The target is the transcriptional repressor AdcR from Actinoalloteichus, or possibly one domain of it. Its site is a helical surface that mixes nonpolar and charged side chains, and the binder is a 118-residue nanobody. Every structure and binding verdict here comes from computation, with no experiment behind it.

Target sequence: MHDETDEVCAVTASMLGIEQGPVSSAIVRVARAHKLLAGSLLTRLGLYPGQEIVLMLLAESGSTSQRDLVNRLGIHPSTVTKTVQRLERAGFICRTRSSRDARVMLVELTEAGSGLLDRLHGVWAELEEQTVAGLSGAERAELLSLLERLERSISTAPAARPSVARSG

Starting binder: QVQLQESGGGLVQPGGSLRLSCAASGSTFRLSNMGWYRQVPGKERELVATISGSGSTIFADSARGRFTISRGNAKNTVYLQMNNLKPEDTAVYYCWSQLPLYVGGPTWGQGTQVTVSS

Predicted starting complex, target first:
Amino acid sequence: MHDETDEVCAVTASMLGIEQGPVSSAIVRVARAHKLLAGSLLTRLGLYPGQEIVLMLLAESGSTSQRDLVNRLGIHPSTVTKTVQRLERAGFICRTRSSRDARVMLVELTEAGSGLLDRLHGVWAELEEQTVAGLSGAERAELLSLLERLERSISTAPAARPSVARSG
Amino acid sequence: QVQLQESGGGLVQPGGSLRLSCAASGSTFRLSNMGWYRQVPGKERELVATISGSGSTIFADSARGRFTISRGNAKNTVYLQMNNLKPEDTAVYYCWSQLPLYVGGPTWGQGTQVTVSS
């Protein structure tokens, strides 16, 4: 019958979408490898994965409530709280109560946090170079164009609703 | 929250030059990848050139050697200098901005028309 070793089930559960779709499979593998590389580079700045996103959102938005961070990040409020606390302890952000509504906690970058953004720019530059190091300039341009076309195709697909995610 | 405003399009004869500008709002300009795409009506939008926050550039084959891209971080502006223009360069040119990695999708400007009469 179904050989239900976890390895056999894992092959069955993943394979009809990924193994039969070589582009889809490559996207998954590249995304995972890229994320791991990014995390490795971020540790050189003393950042844990996820912290850089909070810093970038604050740079974009300025003083921002924790509720707005939760909404924009789309993750559990307790995760946002832990991330904010860690960044505050590290001196990269500060929290204050809103002068308009003392029930609202606002988060904003400190001078040290703003200074870290320039170093983060170096992380992105290094990540990019390592990611495309094996590609010529012409290949980099073509890849960028193809990836943008794929993203557009996926984002406008009629089945881009949650029910599509269940049909796998 | 980033808003992009293109300018500099217009009508030019073959062999002529134009300089497109894109002013970006927002404090994250220095972190953003910036660039230009173009679109002929009824066709897919295509890459022209990009420039990273560090100044690294990518050019489509059709642009390489004829176009240059630069950024003025003090003015939050990216520029596309287009030389030796050809009729096939006629398109709407869109400014493009993307914060690196995992932070929202790209932002597009409203476009500026470039017309090169044959």
């Amino acid at each position: 019958m179904h050989d239900e070793t976890d390895e056999v089930c894992a092959v069955t559960a993943s394979m009809l979408g990924i193994e039969q779709g070589p582009v889809s499979s490559a996207i998954v593998r590249v995304a995972r490898a890229h994320k791991l590389l990014a995390g490795s580079l971020l540790t050189r700045l003393g950042l844990y994965p996820g912290q850089e996103i909070v810093l970038m959102l604050l740079a974009e938005s300025g003083s921002t409530s924790q509720r707005d961070l939760v909404n924009r990040l789309g993750i559990h409020p307790s995760t946002v709280t832990k991330t904010v606390q860690r960044l505050e302890r590290a001196g990269f952000i500060c929290r204050t109560r809103s002068s308009r509504d003392a029930r609202v906690m606002l988060v904003e970058l400190t001078e040290a946090g703003s200074g870290l953004l320039d170093r983060l720019h170096g992380v992105w530059a290094e990540l990019e170079e390592q990611t495309v190091a094996g590609l010529s300039g012409a290949e980099r341009a073509e890849l960028l164009s193809l990836l943008e076309r794929l993203e557009r195709s996926i984002s406008t697909a009629p089945a881009a609703r949650p029910s599509v995610a269940r049909s796998g | 929250q980033v808003q992009l405003q293109e300018s500099g399009g217009g009508l030019v004869q073959p062999g002529g030059s134009l300089r497109l500008s894109c002013a970006a709002s927002g404090s994250t300009f220095r972190l953003s990848n910036m660039g230009w795409y173009r679109q002929v009506p009824g066709k897919e939008r295509e890459l022209v050139a990009t420039i990273s926050g560090s100044g690294s550039t990518i050019f489509a084959d059709s642009a390489r050697g004829r176009f240059t891209i630069s950024r003025g971080n003090a003015k939050n502006t990216v520029y596309l200098q287009m030389n030796n223009l050809k009729p096939e360069d006629t398109a709407v040119y869109y400014c493009w901005s993307q914060l690196p990695l995992y932070v929202g999708g790209p932002t597009w400007g409203q476009g500026t028309q470039v017309t090169v009469s044959s």

Numbering runs sequentially along each chain, without an antibody scheme. The binder's three loops, CDR1, CDR2 and CDR3, all meet the target, as does part of its framework. Each trial makes swaps in the current lead, the best binder so far, beginning with the starting design.

Does swapping L to K at position 31 and G to D at position 53 make this binder stickier? No, it is predicted to be far less sticky. In CDR1, L31 rests against target L117 and H121, while the backbone of G53 in CDR2 hydrogen-bonds to that same histidine. The variant has no reliable pose. A charge may be unwelcome where leucine sat, but either swap could be responsible.

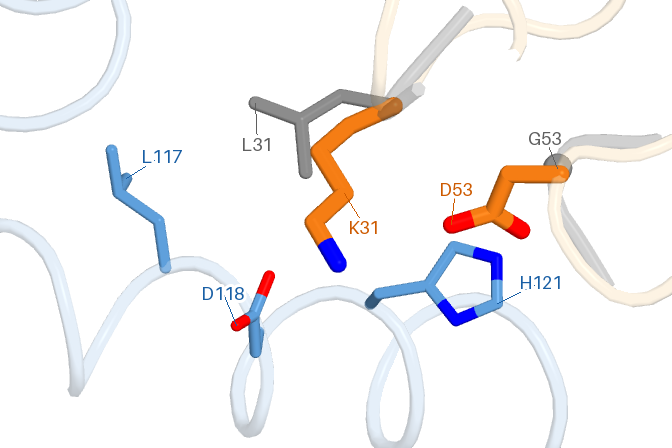
L to K at 31 and G to D at 53, overlaid on the earlier pose, with old side chains gray, new ones orange, and target L117, D118 and H121 blue. In every panel, a dashed line is a polar contact in that particular model; the text goes by what most predictions agree on, which may be fewer bonds.

Do P to R at position 100 and L to I at position 101 damage binding? They do; predicted binding suffers greatly. Both original CDR3 residues lie against target W124, and L101 also reaches target L127. No convincing pose remains, perhaps because a long, charged arginine substitutes poorly for a compact ring beside tryptophan.

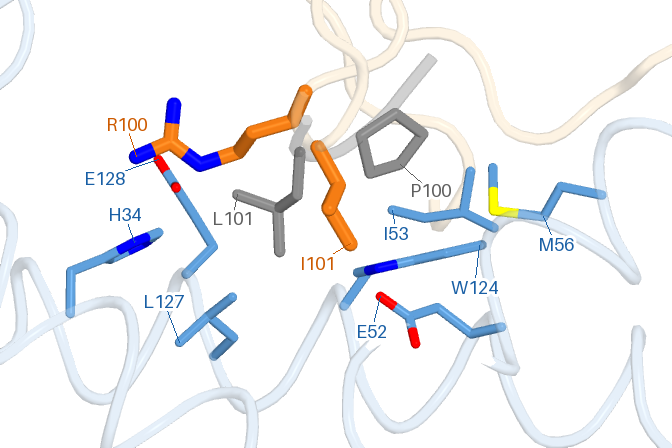
P to R at 100 and L to I at 101, near target W124 and L127.

Would L to K at position 31 with F to Y at position 59 make the binder better? Probably not; it looks far worse in the prediction. Binder F59, in CDR2, only grazes target A141, whereas L31 sits against target L117 and H121. The variant cannot be placed with confidence. Suspicion falls on the recurring lysine, though it is never tested alone.

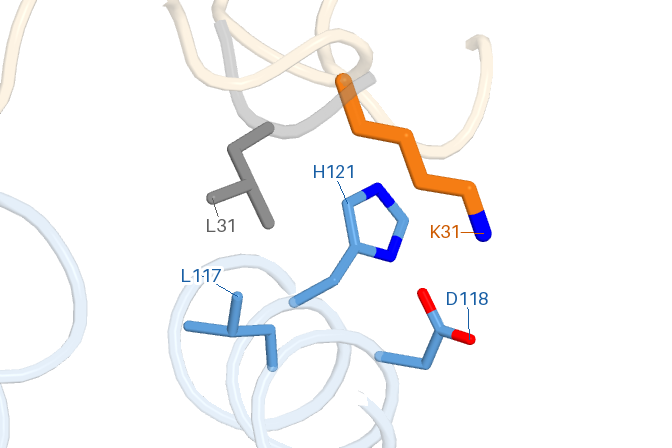
L to K at 31, overlaid on the earlier pose beside target L117, D118 and H121.

In CDR2, do T to D at position 50 and I to Y at position 58 weaken binding? Yes, predicted binding falls steeply. Binder T50 brushes target L144, and I58 leans on target R140 and A141. The variant finds no dependable pose. Aspartate may be costly beside leucine, or tyrosine too bulky for the space.

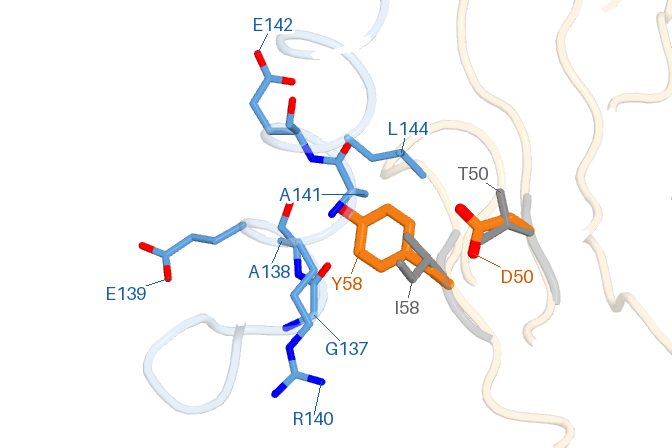
T to D at 50 and I to Y at 58, overlaid on the earlier pose near target R140, A141 and L144.

With L to G at position 101 and V to P at position 103, does the variant bind less well than the current lead? No, it is predicted to bind better. In CDR3, L101's packing against target W124 and L127 gives way to G101's faint contact with target I53 and W124. V103 meets target M56, but P103 has no steady partner. These thinner contacts do not explain the gain; glycine's freedom and proline's rigidity may favor a better loop shape. Both swaps are kept.

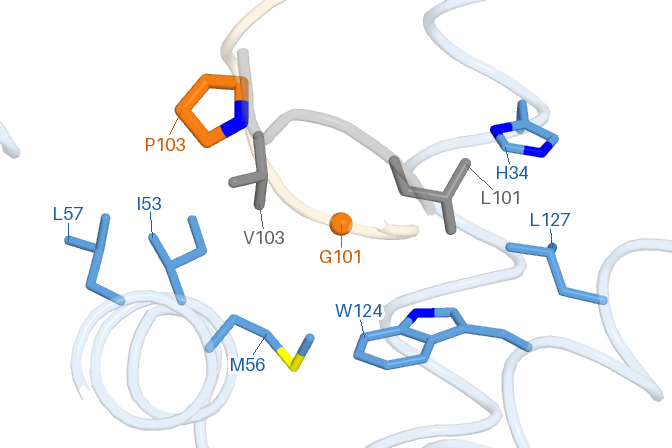
L to G at 101 and V to P at 103, near target I53, M56, W124 and L127.

Do T to N at position 28 and L to N at position 99 make the binder stickier? No, it is modelled as less sticky. In CDR1, T28 nestles against target A59 and E60, which N28 only skims. In CDR3, L99 presses on target M56, while N99 merely brushes it and target E60. Binder S27 also trades its hydrogen bond to target A59 for contact with E60. Looser packing plausibly explains the loss.

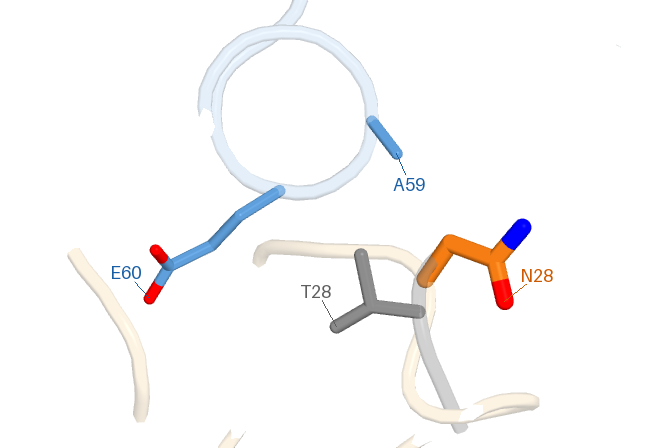
T to N at 28, beside target A59 and E60.

Is binding damaged by W to S at position 96 and L to D at position 99? It is; predicted binding suffers badly. In CDR3, W96 lightly touches target E148, and L99 lies on target M56. No trustworthy pose emerges. Aspartate, like asparagine, probably suits that greasy methionine poorly, although losing tryptophan could also unsettle the binder itself.

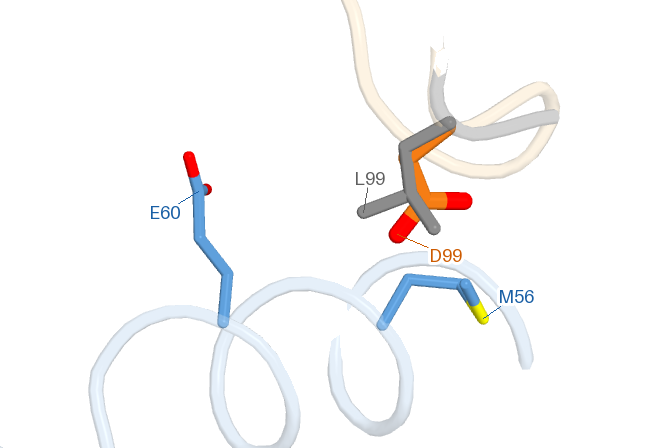
L to D at 99, overlaid on the earlier pose beside target M56 and E60.

Would T to D at position 28 and R to Y at position 30 improve the binder? Probably not; its computed binding is far worse. In CDR1, T28 contacts target A59 and E60, and R30 forms a salt bridge with target D118. The variant's pose is unresolved, but an aspartate near that glutamate could be repelled, and tyrosine cannot keep the bridge.

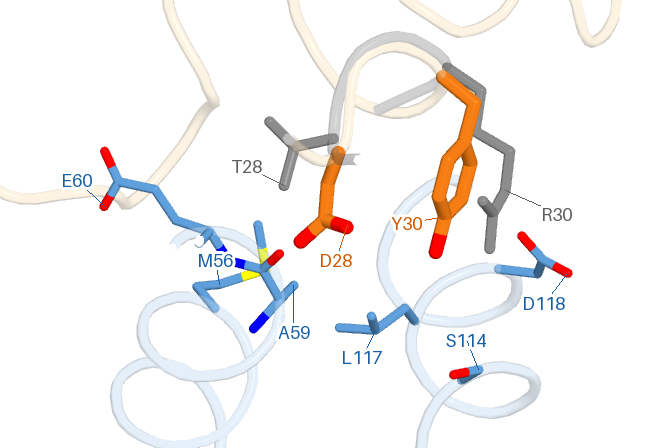
T to D at 28 and R to Y at 30, overlaid on the earlier pose near target A59, E60 and D118.

In CDR1, do S to K at position 27 and L to F at position 31 weaken binding? No, they are predicted to strengthen it. S27's hydrogen bond to the backbone of target A59 is lost, and K27 only grazes target A59, E60 and G62. F31 keeps leucine's partners in the current lead, target M56, L117 and H121. Its larger ring may fill that patch better, though neither swap is isolated. Both carry forward.

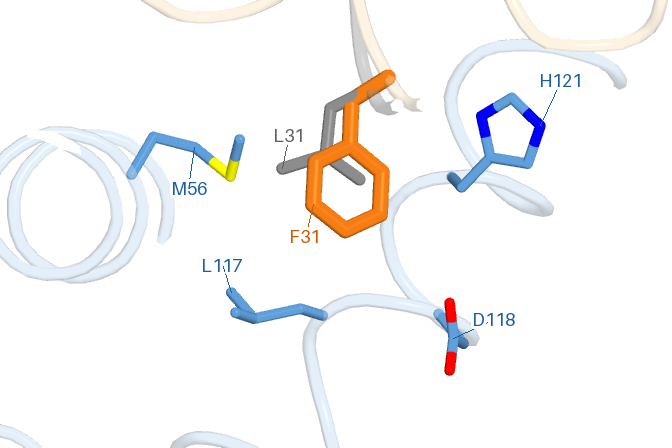
L to F at 31, among target M56, L117, D118 and H121.

With L to F at position 99 and G to E at position 101, does the variant bind less well than the current lead? Yes, far less well in the model. F99 extends leucine's contact with target M56 to I53, L57 and E60. However, where G101 skims target I53 and W124, E101 brings a negative charge near target E52, and binder P100 loses its hold on target W124. Repulsion or crowding may outweigh the added packing.

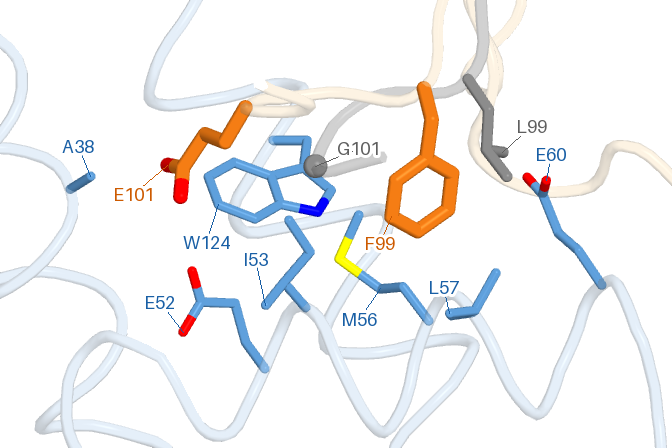
L to F at 99 and G to E at 101, near target E52, I53, M56 and W124.

Do K to L at position 27 and S to D at position 54 make the binder stickier? No, it is expected to be much less sticky. K27 in CDR1 lightly contacts target A59, E60 and G62, and S54 in CDR2 brushes target H121 and A125. The variant has no credible pose, a result these slight contacts do not explain.

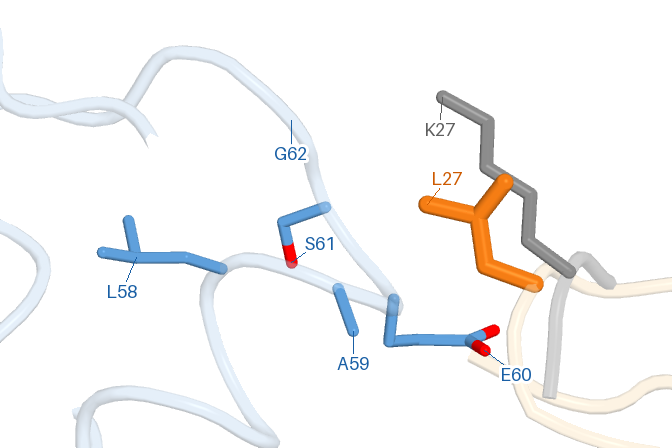
K to L at 27, overlaid on the earlier pose near target A59, E60 and G62.

Do R to T at position 30 and M to V at position 34 damage binding? They don't; predicted binding improves. R30's salt bridge to target D118 gives way to a hydrogen bond from T30's backbone to target E60. Binder K27 gains a salt bridge to that glutamate, and T28 exchanges packing against it for a backbone-to-backbone hydrogen bond, while binder I58 leaves target R140. CDR1 seems to resettle around target E60. Position 34 has no steady target contact either way, but could influence the loop from within. Both swaps join the current lead.

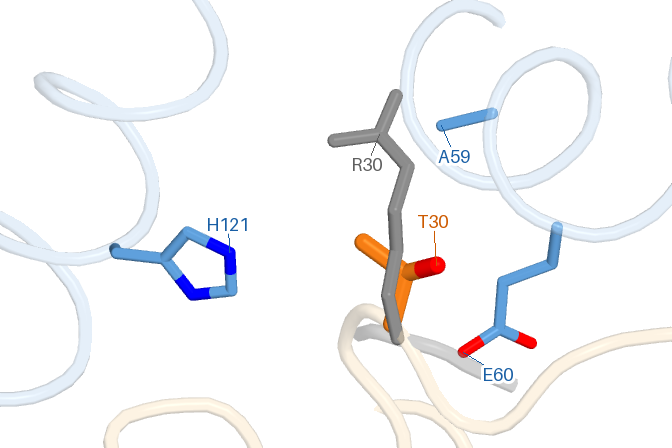
R to T at 30, with the old binder overlaid on the new pose near target A59, E60 and H121.

Would I to F at position 58 and Y to F at position 102 make the binder better? Probably not; the prediction is far worse. I58 in CDR2 rests on target A141. Y102 in CDR3 lies against target I53, L57 and R72 and hydrogen-bonds to that arginine's backbone. With no reliable pose to inspect, crowding at 58 and the missing hydroxyl at 102 are both plausible causes.

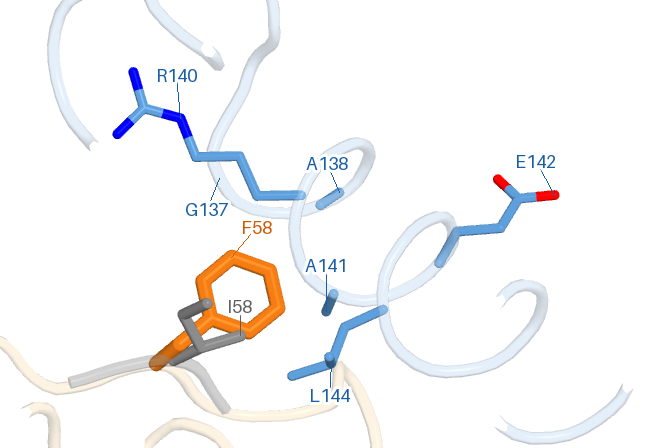
I to F at 58, overlaid on the earlier pose near target R140, A141 and L144.

Do F to L at position 31 and F to Y at position 59 weaken binding? Yes, modelled binding drops sharply. Binder F31 now contacts target M56, A59, L117, L120, H121 and W124, and its backbone bonds to target E60. L31 retains only M56 and H121 of these, and binder K27 and T28 lose their bonds to target E60. Position 59 just grazes target A141 either way, so the lost ring at 31 is the likelier cause.

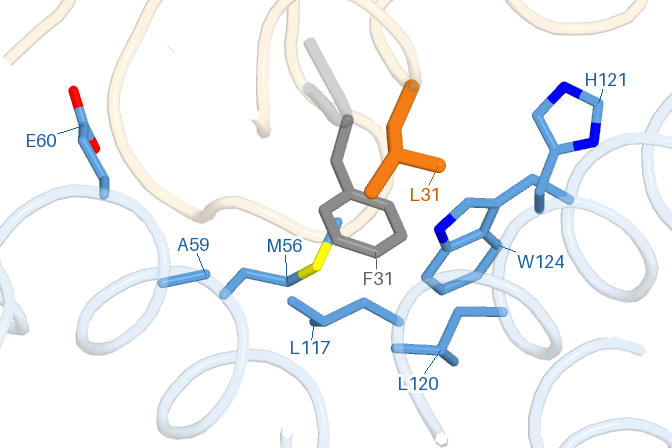
F to L at 31, among target M56, L117, L120, H121 and W124.

With G to M at position 53 and P to Y at position 100, does the variant bind less well than the current lead? Yes, it is predicted to bind far less well. G53 scarcely meets target H121, whereas M53 presses on it and target W124. Y100 keeps proline's contact with target W124 and adds L127. Elsewhere, despite some gains, binder L99, Y102 and P103 lose target I53, L57 and L73, respectively. The added bulk may displace CDR3.

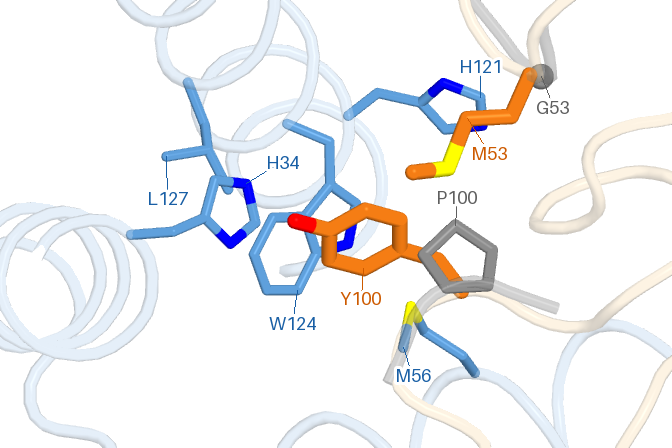
G to M at 53 and P to Y at 100, near target H121, W124 and L127.

Do G to L at position 53 and Y to F at position 102 make the binder stickier? No, it is computed to be far less sticky. L53 turns glycine's light touch on target H121 into packing and a backbone hydrogen bond, and reaches target W124. F102 keeps target L57 and R72 but loses tyrosine's hydrogen bond and its contact with target I53, while binder L99 slips off target L57. The hydroxyl may matter, or position 53 may need to stay small.

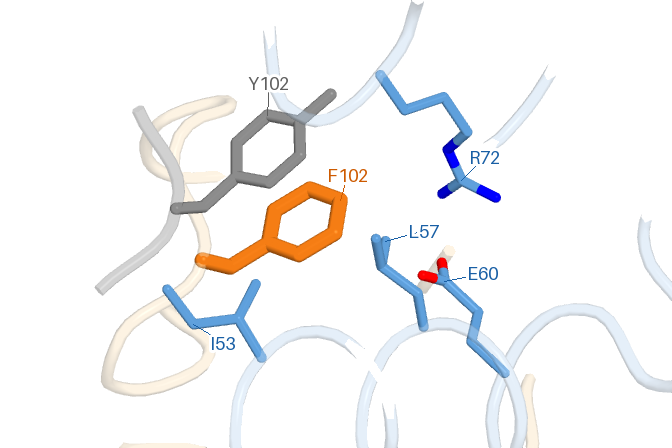
Y to F at 102, beside target I53, L57, E60 and R72.

Is binding damaged by F to Q at position 31 and T to I at position 50? It is; predicted binding suffers heavily. Of F31's broad patch, Q31 keeps only target H121, and I50 meets target L144 more loosely than T50 does. The pose shifts, and binder K27 and T28 again lose their bonds to target E60. This suggests that the ring helps hold CDR1 in place.

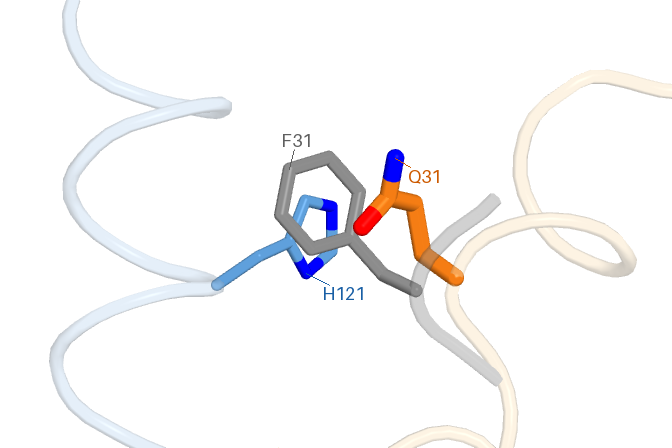
F to Q at 31, with the old binder overlaid on the new pose beside target H121.

The best design overall comes from the twelfth trial and is predicted to bind far better than the start, with a confidently modelled interface. It carries S to K at 27, R to T at 30, L to F at 31, M to V at 34, L to G at 101 and V to P at 103.

Final binder: QVQLQESGGGLVQPGGSLRLSCAASGKTFTFSNVGWYRQVPGKERELVATISGSGSTIFADSARGRFTISRGNAKNTVYLQMNNLKPEDTAVYYCWSQLPGYPGGPTWGQGTQVTVSS

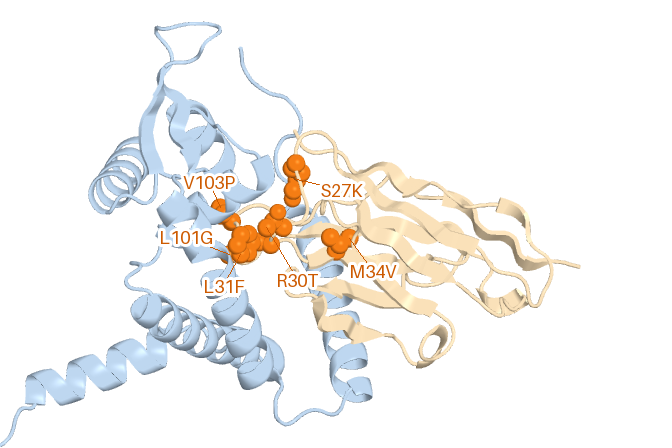
The final complex, with the target pale blue, the binder pale orange and side chains that differ from the start as orange spheres.

Against this target, the predictions favor an aromatic ring at binder position 31, spread over the patch around target M56, L117 and H121. Around it, CDR1 grips target E60 through a positive K27, a hydrogen-bonding S32 and the backbones of 28, 30 and 31. In CDR3 they favor a medium nonpolar side chain at 99, compact proline at 100 against target W124, and tyrosine at 102 for both packing and a hydrogen bond, flanked by glycine and proline. Binder L47, T50 and I58 cover target A141 and L144, while framework E44 and R45 pair with target R152 and E148, though no trial tests the framework.

Because the swaps come in pairs, the cautions are inferences. The predictions disfavor polar or charged side chains at binder 31 and 99, acids near target E52 or E60, and extra bulk at binder 53, 58 and 100. They tend to reward loops that fit as a whole over larger side chains that add local contacts at their neighbors' expense.